Biochemist: The target is the HTH-type transcriptional regulator SarZ from Bacteroidota.

Target sequence: MKIEKEIKHNFSSPQQRALTNIIFTSNWVLNRIASALKPTNLSLQQFNVLSILYGQPDYTASVNLITDRLIDRMPNTSRLLNKLMEKGLIEKEKNSTDLRVVSIKLTKNGVILKKKARTIIDSILVNLTNEEANSLNEMLEKVRD

Starting minibinder sequence: SPLDLLELVFIKIVTDNARRFLVSKGAEKEFKKLAKDVEKAFDKHDLDAVVKGLKDLKKLAKEVVDDEDDNNYYFFRQSYKLFKLFLGGDDDD

In silico complex, binder last:
């Protein structure tokens, strides 16, 4: 559906139209991802934590690293981690030499669920050819120059 | 103005996110009633009435939420927060 119909507005420039489309499409994609993740019982923030850990050596990271890499600047990281521990997807380790450093590690079940969720999300990626996706990436990077 | 345009896009986003959340909580009838008021206000470019309608949607969402980690609730709250920054009209005053 064209953005003009979604917001009932006609744009005075293609740059205004593109800006609006970027904002609207970002929300649309996030809602598609969240909807697809329903069978995993993961919130998007919970999936983000699993993804961060999956990309770390030994699936382990400090709480500070996780907090710094979370997409949302407002998350209660402690509550997110507690819920993931309740689900048996992560485990918490204290550094024996520095109790201020708390290490978080994916469990085997956490690795399995992260992989399942990645497969689900990959199946809903945008309906673009490789050439179209490459062109879109170039233009989006140019917007941020 | 570019700010008016951002307000319009966030009205649509907030309303779409409210729909997804409220339908998921079995409150579709209540959503449709409030959304009709928001749509009328939007069509008339009555931003004060839009603000009131979106506040009513937020109040309804708070009444039915049972898990603050619900993704649909989270997206509604985040988009509503951004709406307050742009649609209050105060930034343009």
């Amino acid at each position: 559906m064209k953005i003009e119909k979604e917001i009932k507005h006609n744009f005075s420039s293609p740059q205004q139209r593109a800006l609006t489309n970027i904002i609207f499409t970002s929300n649309w994609v996030l809602n598609r991802i969240a909807s697809a993740l329903k069978p995993t019982n993961l919130s998007l923030q919970q999936f983000n934590v699993l993804s961060i850990l999956y990309g770390q050596p030994d699936y382990t990271a400090s709480v500070n690293l996780i907090t710094d890499r979370l997409i949302d600047r407002m998350p209660n990281t402690s509550r997110l981690l507690n819920k993931l521990m309740e689900k048996g997807l992560i485990e918490k380790e204290k550094n024996s030499t520095d109790l201020r450093v708390v290490s978080i590690k994916l469990t085997k079940n956490g690795v399995i669920l992260k992989k399942k969720a990645r497969t689900i999300i990959d199946s809903i990626l945008v309906n673009l050819t490789n050439e179209e996706a490459n062109s879109l990436n170039e233009m989006l990077e140019k917007v941020r120059d | 103005s570019p700010l008016d345009l951002l307000e319009l896009v966030f009205i649509k986003i907030v309303t779409d996110n409210a729909r997804r959340f409220l339908v998921s909580k079995g409150a579709e009838k209540e959503f449709k009633k409030l959304a009709k008021d928001v749509e009328k206000a939007f069509d008339k470019h009555d931003l004060d009435a839009v603000v009131k309608g979106l506040k009513d949607l937020k109040k309804l969402a708070k009444e039915v939420v049972d898990d603050e980690d619900d993704n649909n609730y989270y997206f509604f709250r985040q988009s509503y927060k951004l709406f307050k920054l742009f649609l209050g009209g105060d930034d343009d005053d």

Every structure and outcome here is a prediction, and none rests on binding measurements.

What does F75D, in binder helix 4, do?

Structural biologist: It is predicted to be deleterious, so the start remains the running best. An aromatic ring gives way to a short, charged side chain, but neither design can be placed reliably on the target, so there are no contacts to compare.

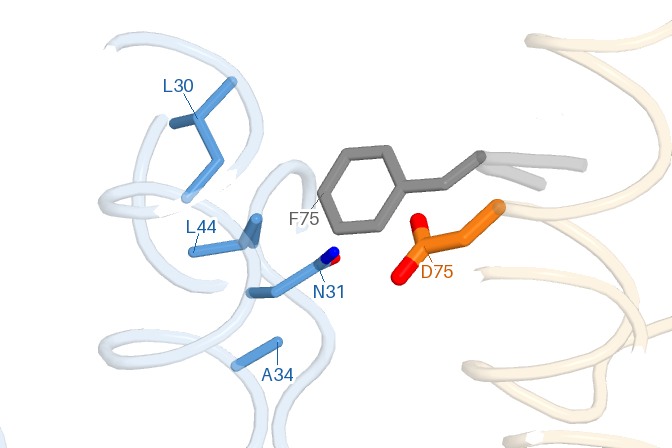
F75D is shown with the old side chain in gray, the new one in orange, and target L30, N31, A34 and L44 in blue. Only one of the repeated predictions is pictured each time, with dashes for its possible hydrogen bonds; the discussion ignores those that don't recur across predictions.

Biochemist: And R20N, in helix 1?

Structural biologist: That is predicted to be neutral and is not kept. Replacing the long, positive side chain with a short amide leaves the binder's placement unresolved.

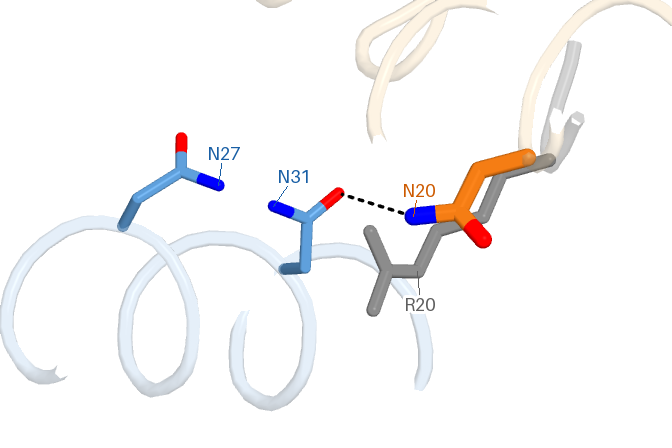
R20N is shown with target N27 and N31.

Biochemist: What about K12Y, in the same helix?

Structural biologist: The predicted effect is negligible, and lysine stays. Neither side chain gives a dependable model of the complex.

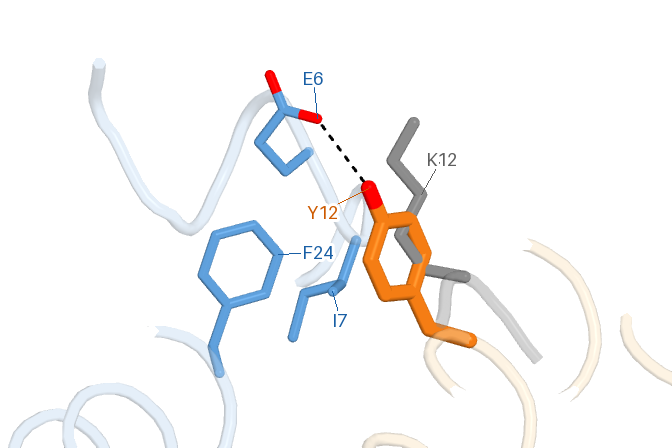
K12Y appears beside target E6, I7 and F24.

Biochemist: How does N17T, also in helix 1, fare?

Structural biologist: Its predicted effect is negative, so asparagine is retained. With the binding mode still uncertain, contacts cannot explain why.

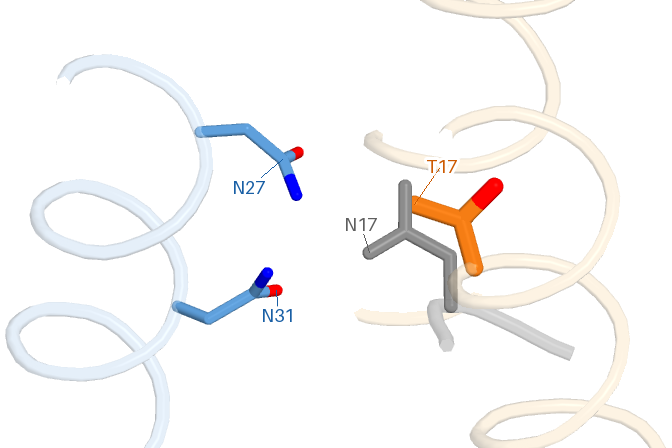
N17T is drawn with target N27 and N31.

Biochemist: What happens with L5S, near the start of helix 1?

Structural biologist: It is predicted to be beneficial and becomes the running best. The binder now adopts a well-defined position, with S5 resting against target F11 and Q16 and hydrogen-bonding to target T20. A small hydroxyl side chain may suit this partly polar site better than leucine.

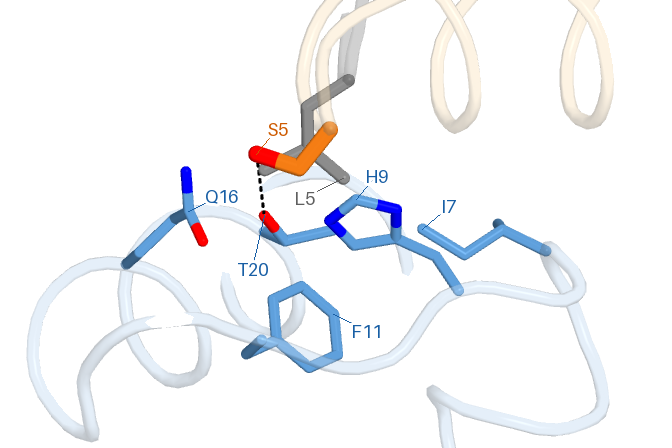
L5S is shown among target I7, H9, F11, Q16 and T20.

Biochemist: Building on that, what does L8Y/F10V do in helix 1?

Structural biologist: The predicted effect is strongly negative, and both are dropped. Beforehand, binder L8 touches target I7 and H9, and binder F10 meets target I23; afterwards, the complex is no longer well defined. Tyrosine might crowd its site, or valine might leave a gap, but their effects cannot be separated.

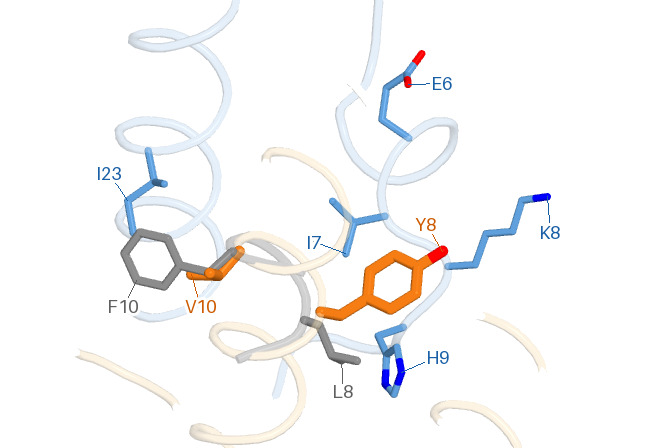
L8Y/F10V appears with target E6, I7, K8, H9 and I23.

Biochemist: And nearby L6M?

Structural biologist: This variant is predicted to be neutral, so leucine stays. Binder L6 lies against target L19, and the flexible methionine also reaches target I23, with no evident benefit.

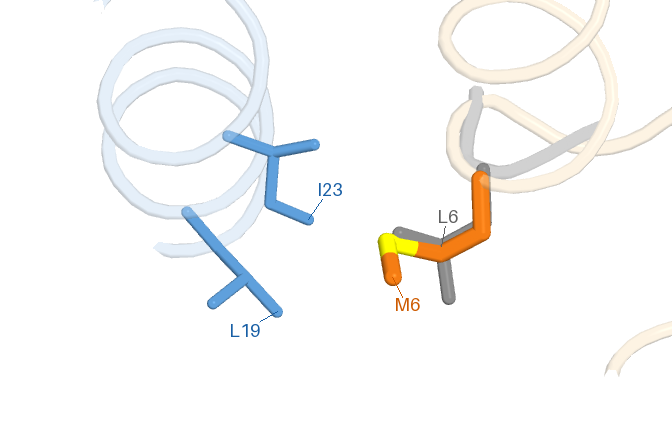
L6M is drawn beside target L19 and I23.

Biochemist: What about F75L, in helix 4?

Structural biologist: It is predicted to be strongly beneficial and joins L5S in the running best. Phenylalanine contacts target L30, N31, A34 and L44, and leucine keeps all but A34. Binder N71 gains a hydrogen bond to the backbone of target L42, and binder Y74 settles against target L44. Meanwhile, binder S5 loses its bond to target T20, and binder E68 its salt bridge to target R79.

Leucine plausibly lets the helix seat better while preserving hydrophobic contact, which the earlier aspartate cannot offer.

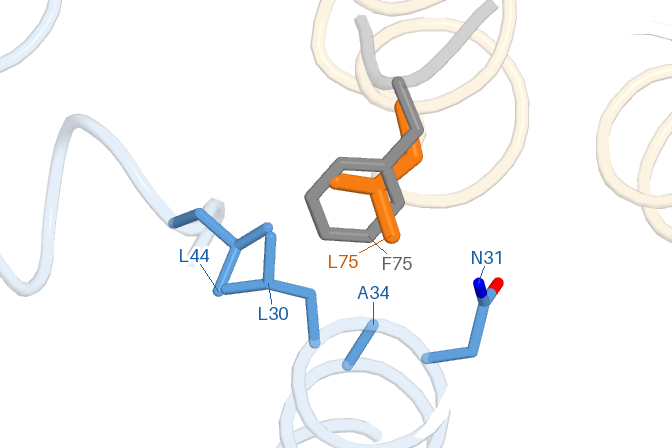
F75L is shown with target L30, N31, A34 and L44.

Biochemist: How does K12Y behave in this background?

Structural biologist: Again it is predicted to be neutral and is not kept. Both side chains lie against target E6, I7 and F24, and a hydrogen bond replaces the salt bridge to E6. Binder S5 regains its bond to target T20, but binder L8 and V9 lose target I7, and binder I13 loses target F24. These changes may cancel out.

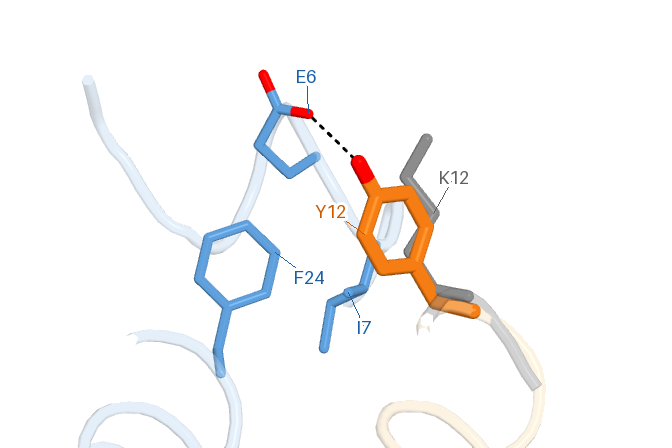
K12Y is drawn with target E6, I7 and F24.

Biochemist: And K12R?

Structural biologist: The predicted effect is negligible, so lysine remains. Arginine gives up lysine's packing and salt bridge, hydrogen-bonds to the backbone of target E6, and approaches the likewise positive target K8. The bond from binder S5 to target T20 returns. Position 12 seems to tolerate several long side chains.

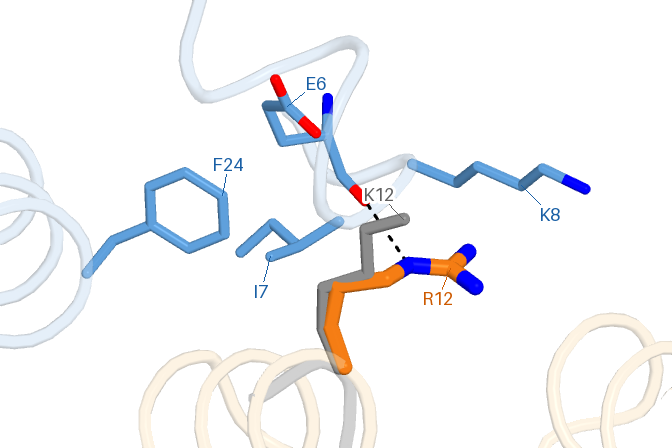
K12R appears among target E6, I7, K8 and F24.

Biochemist: What does D43N/L75F, in helices 2 and 4, do?

Structural biologist: The pair is predicted to be strongly deleterious and is discarded. Binder position 43 trades a salt bridge with target K8 for a hydrogen bond. Phenylalanine again reaches target A34, while binder Y74 loses target L44. Undoing the favorable F75L probably accounts for much of the loss, though D43N may contribute.

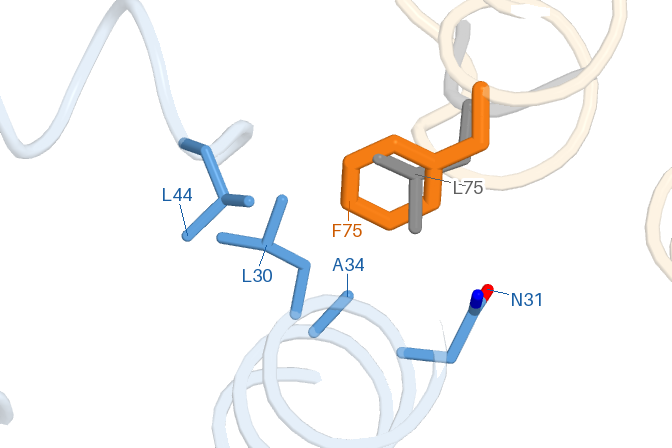
L75F is shown beside target L30, N31, A34 and L44.

Biochemist: How about N17H/L75Y?

Structural biologist: Its predicted effect is strongly negative, and neither mutation is kept. In the running best, binder N17 hydrogen-bonds to target N27 and N31, and binder L75 nestles against target L30, N31 and L44. The variant has no reliable placement. Histidine could disrupt the amide pairing, and tyrosine could be too bulky, but neither can be singled out.

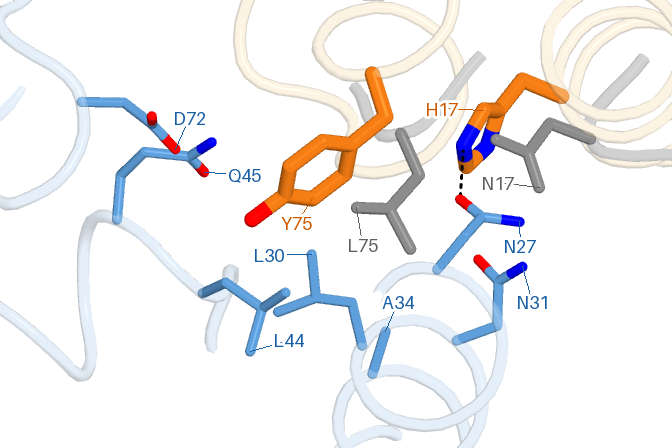
N17H/L75Y is drawn with target N27, L30, N31, A34, L44, Q45 and D72.

Biochemist: And I13L/Y74F, in helices 1 and 4?

Structural biologist: Together they are predicted to be strongly deleterious, so both are dropped. Binder I13 touches target I23, F24 and N27, whereas leucine misses I23. Phenylalanine keeps tyrosine's contacts with target L44, Q45 and D72 but lacks the hydroxyl that bonds to D72. Either loss could matter. New contacts from binder S5, E68 and K81 to target T20, R79 and D72, respectively, do not compensate.

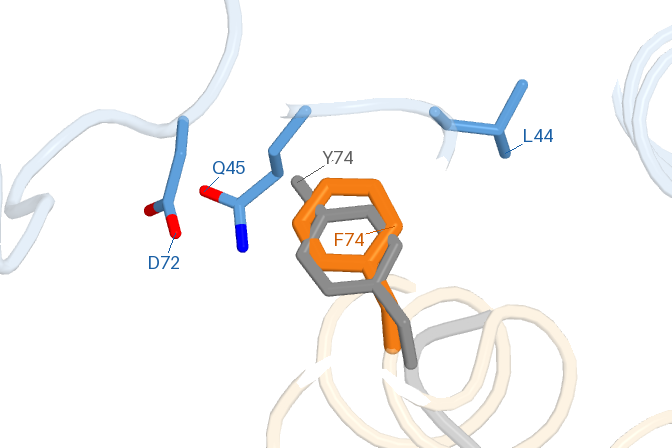
Y74F appears with target L44, Q45 and D72.

Biochemist: What happens with F42R/L82R, in helices 2 and 4?

Structural biologist: The predicted effect is positive, and both enter the running best. Binder L82 has no persistent target partner, whereas R82 forms a salt bridge with target D72. At position 42, arginine gives up packing against target I7 and K8 and puts a positive charge near K8, which also loses its salt bridge to binder E39. The bridge to D72 looks the likelier source of the gain, but no variant isolates it.

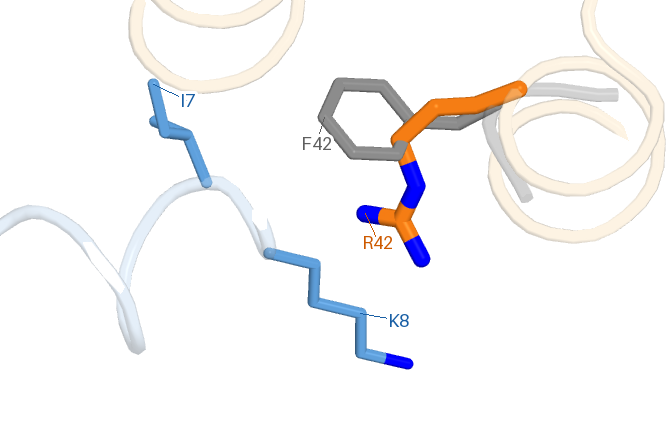
F42R is shown beside target I7 and K8.

Biochemist: What does S5P do?

Structural biologist: It is predicted to be neutral, and serine stays. Proline keeps contact with target F11 and Q16 and adds H9, but loses the hydrogen bond to target T20 that serine makes in this background. Compact size may therefore matter more here than the hydroxyl.

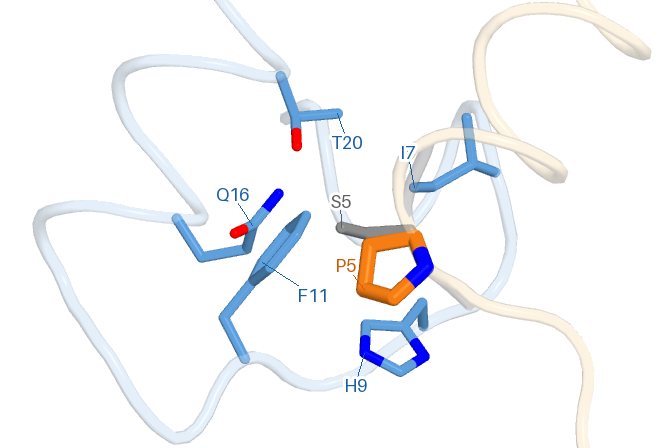
S5P is drawn among target I7, H9, F11, Q16 and T20.

Biochemist: And V9S/D43L, in helices 1 and 2?

Structural biologist: A negative effect is predicted, leaving the running best unchanged. Binder V9 sits among target I7, T20, I23 and F24, which serine only grazes. Leucine loses the faint contact of binder D43 with target K8. Binder E39 regains its salt bridge to target K8, while binder K12 loses its own to target E6. Poorer filling of the hydrophobic patch is a plausible cause, although D43L could share the blame.

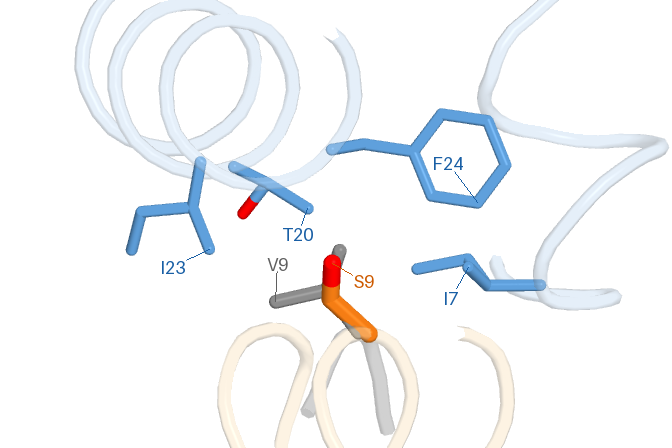
V9S appears with target I7, T20, I23 and F24.

Biochemist: How does I13S fare alone?

Structural biologist: It is predicted to be deleterious, so isoleucine is retained. Serine still touches target N27 but loses I23 and F24, suggesting that this position needs hydrophobic bulk to span them.

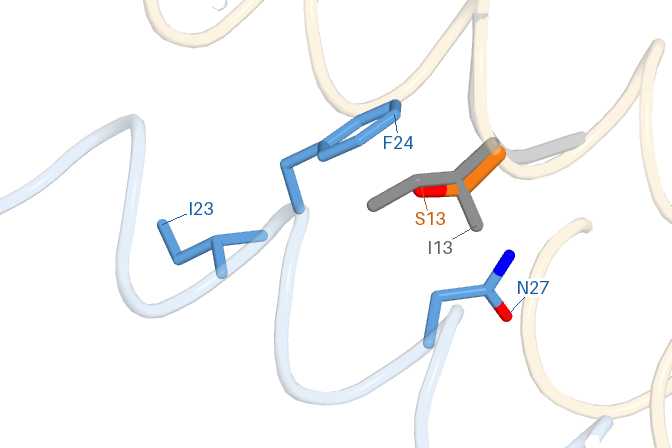
I13S is shown with target I23, F24 and N27.

Biochemist: What about R19K, in helix 1?

Structural biologist: The predicted effect is negligible, and arginine stays. The charge is conserved, and neither side chain consistently touches the target.

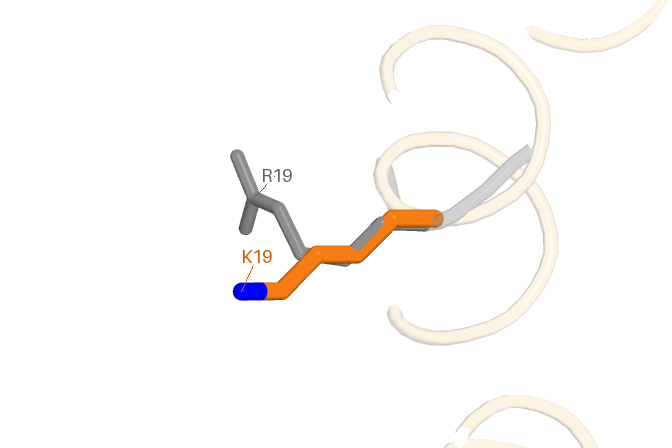
R19K is shown with no target residue near enough to draw.

Biochemist: And Y74T, in helix 4?

Structural biologist: That is predicted to be deleterious and is not kept. Threonine loses tyrosine's packing against target L44, Q45 and D72 and its hydrogen bond to D72. The salt bridge from binder R82 to target D72 also disappears. Threonine has a hydroxyl too, but presumably lacks the reach to use it.

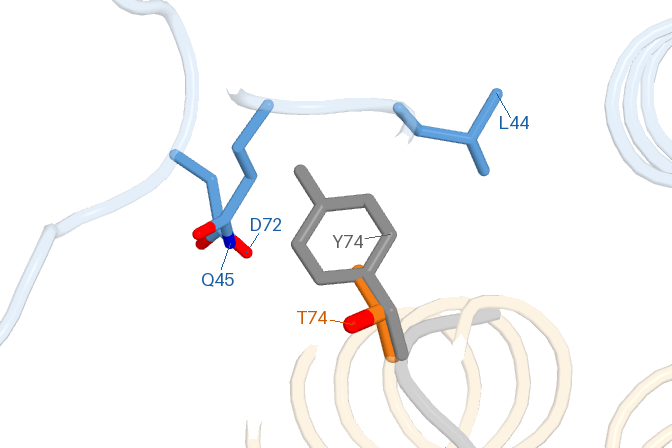
Y74T is drawn beside target L44, Q45 and D72.

Biochemist: Which design is best overall?

Structural biologist: The one carrying L5S/F42R/F75L/L82R. It is predicted to be far better than the start, with a confidently modelled interface.

Its sequence is: SPLDSLELVFIKIVTDNARRFLVSKGAEKEFKKLAKDVEKARDKHDLDAVVKGLKDLKKLAKEVVDDEDDNNYYLFRQSYKRFKLFLGGDDDD

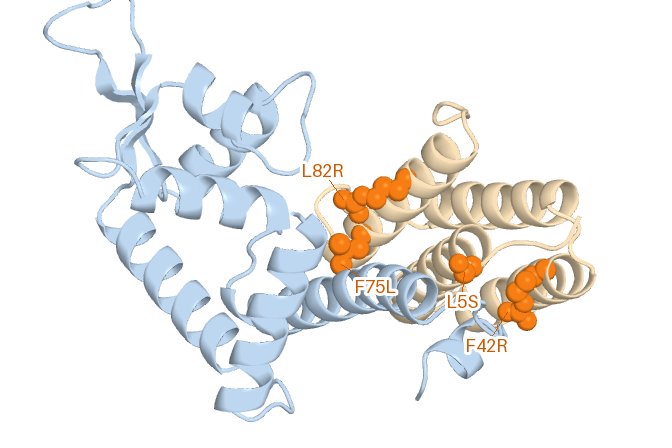
The whole complex shows the target in pale blue and the binder in pale orange, with the L5S/F42R/F75L/L82R side chains as orange spheres.

Biochemist: So what does this target want from a binder?

Structural biologist: The predictions favor an interface carried by helices 1 and 4. On helix 1, hydrophobic L8, V9, F10 and I13 cover the patch around target I7, I23 and F24. Binder position 5 suits a compact serine or proline, and N17 offers an amide to target N27 and N31. Binder positions 6, 12 and 19 tolerate the substitutions tried.

On helix 4, they favor leucine at 75 against target L30 and L44, with binder N71 bonding to the backbone of target L42 and L44. Tyrosine at 74 combines packing with a hydrogen bond to target D72, which binder Q78 and R82 also engage, though R82 is favored only in company with R42. In the preceding loop, binder D69 pairs its negative charge with target R79 and K83.

The predictions argue against aspartate or an aromatic ring at 75, small polar residues at 13 or 74, and threonine at 17. Paired mutations also suggest caution in changing 8, 9 or 10, and even the conservative I13L/Y74F is costly, so side-chain shape and hydrogen-bond placement appear to matter alongside hydrophobicity.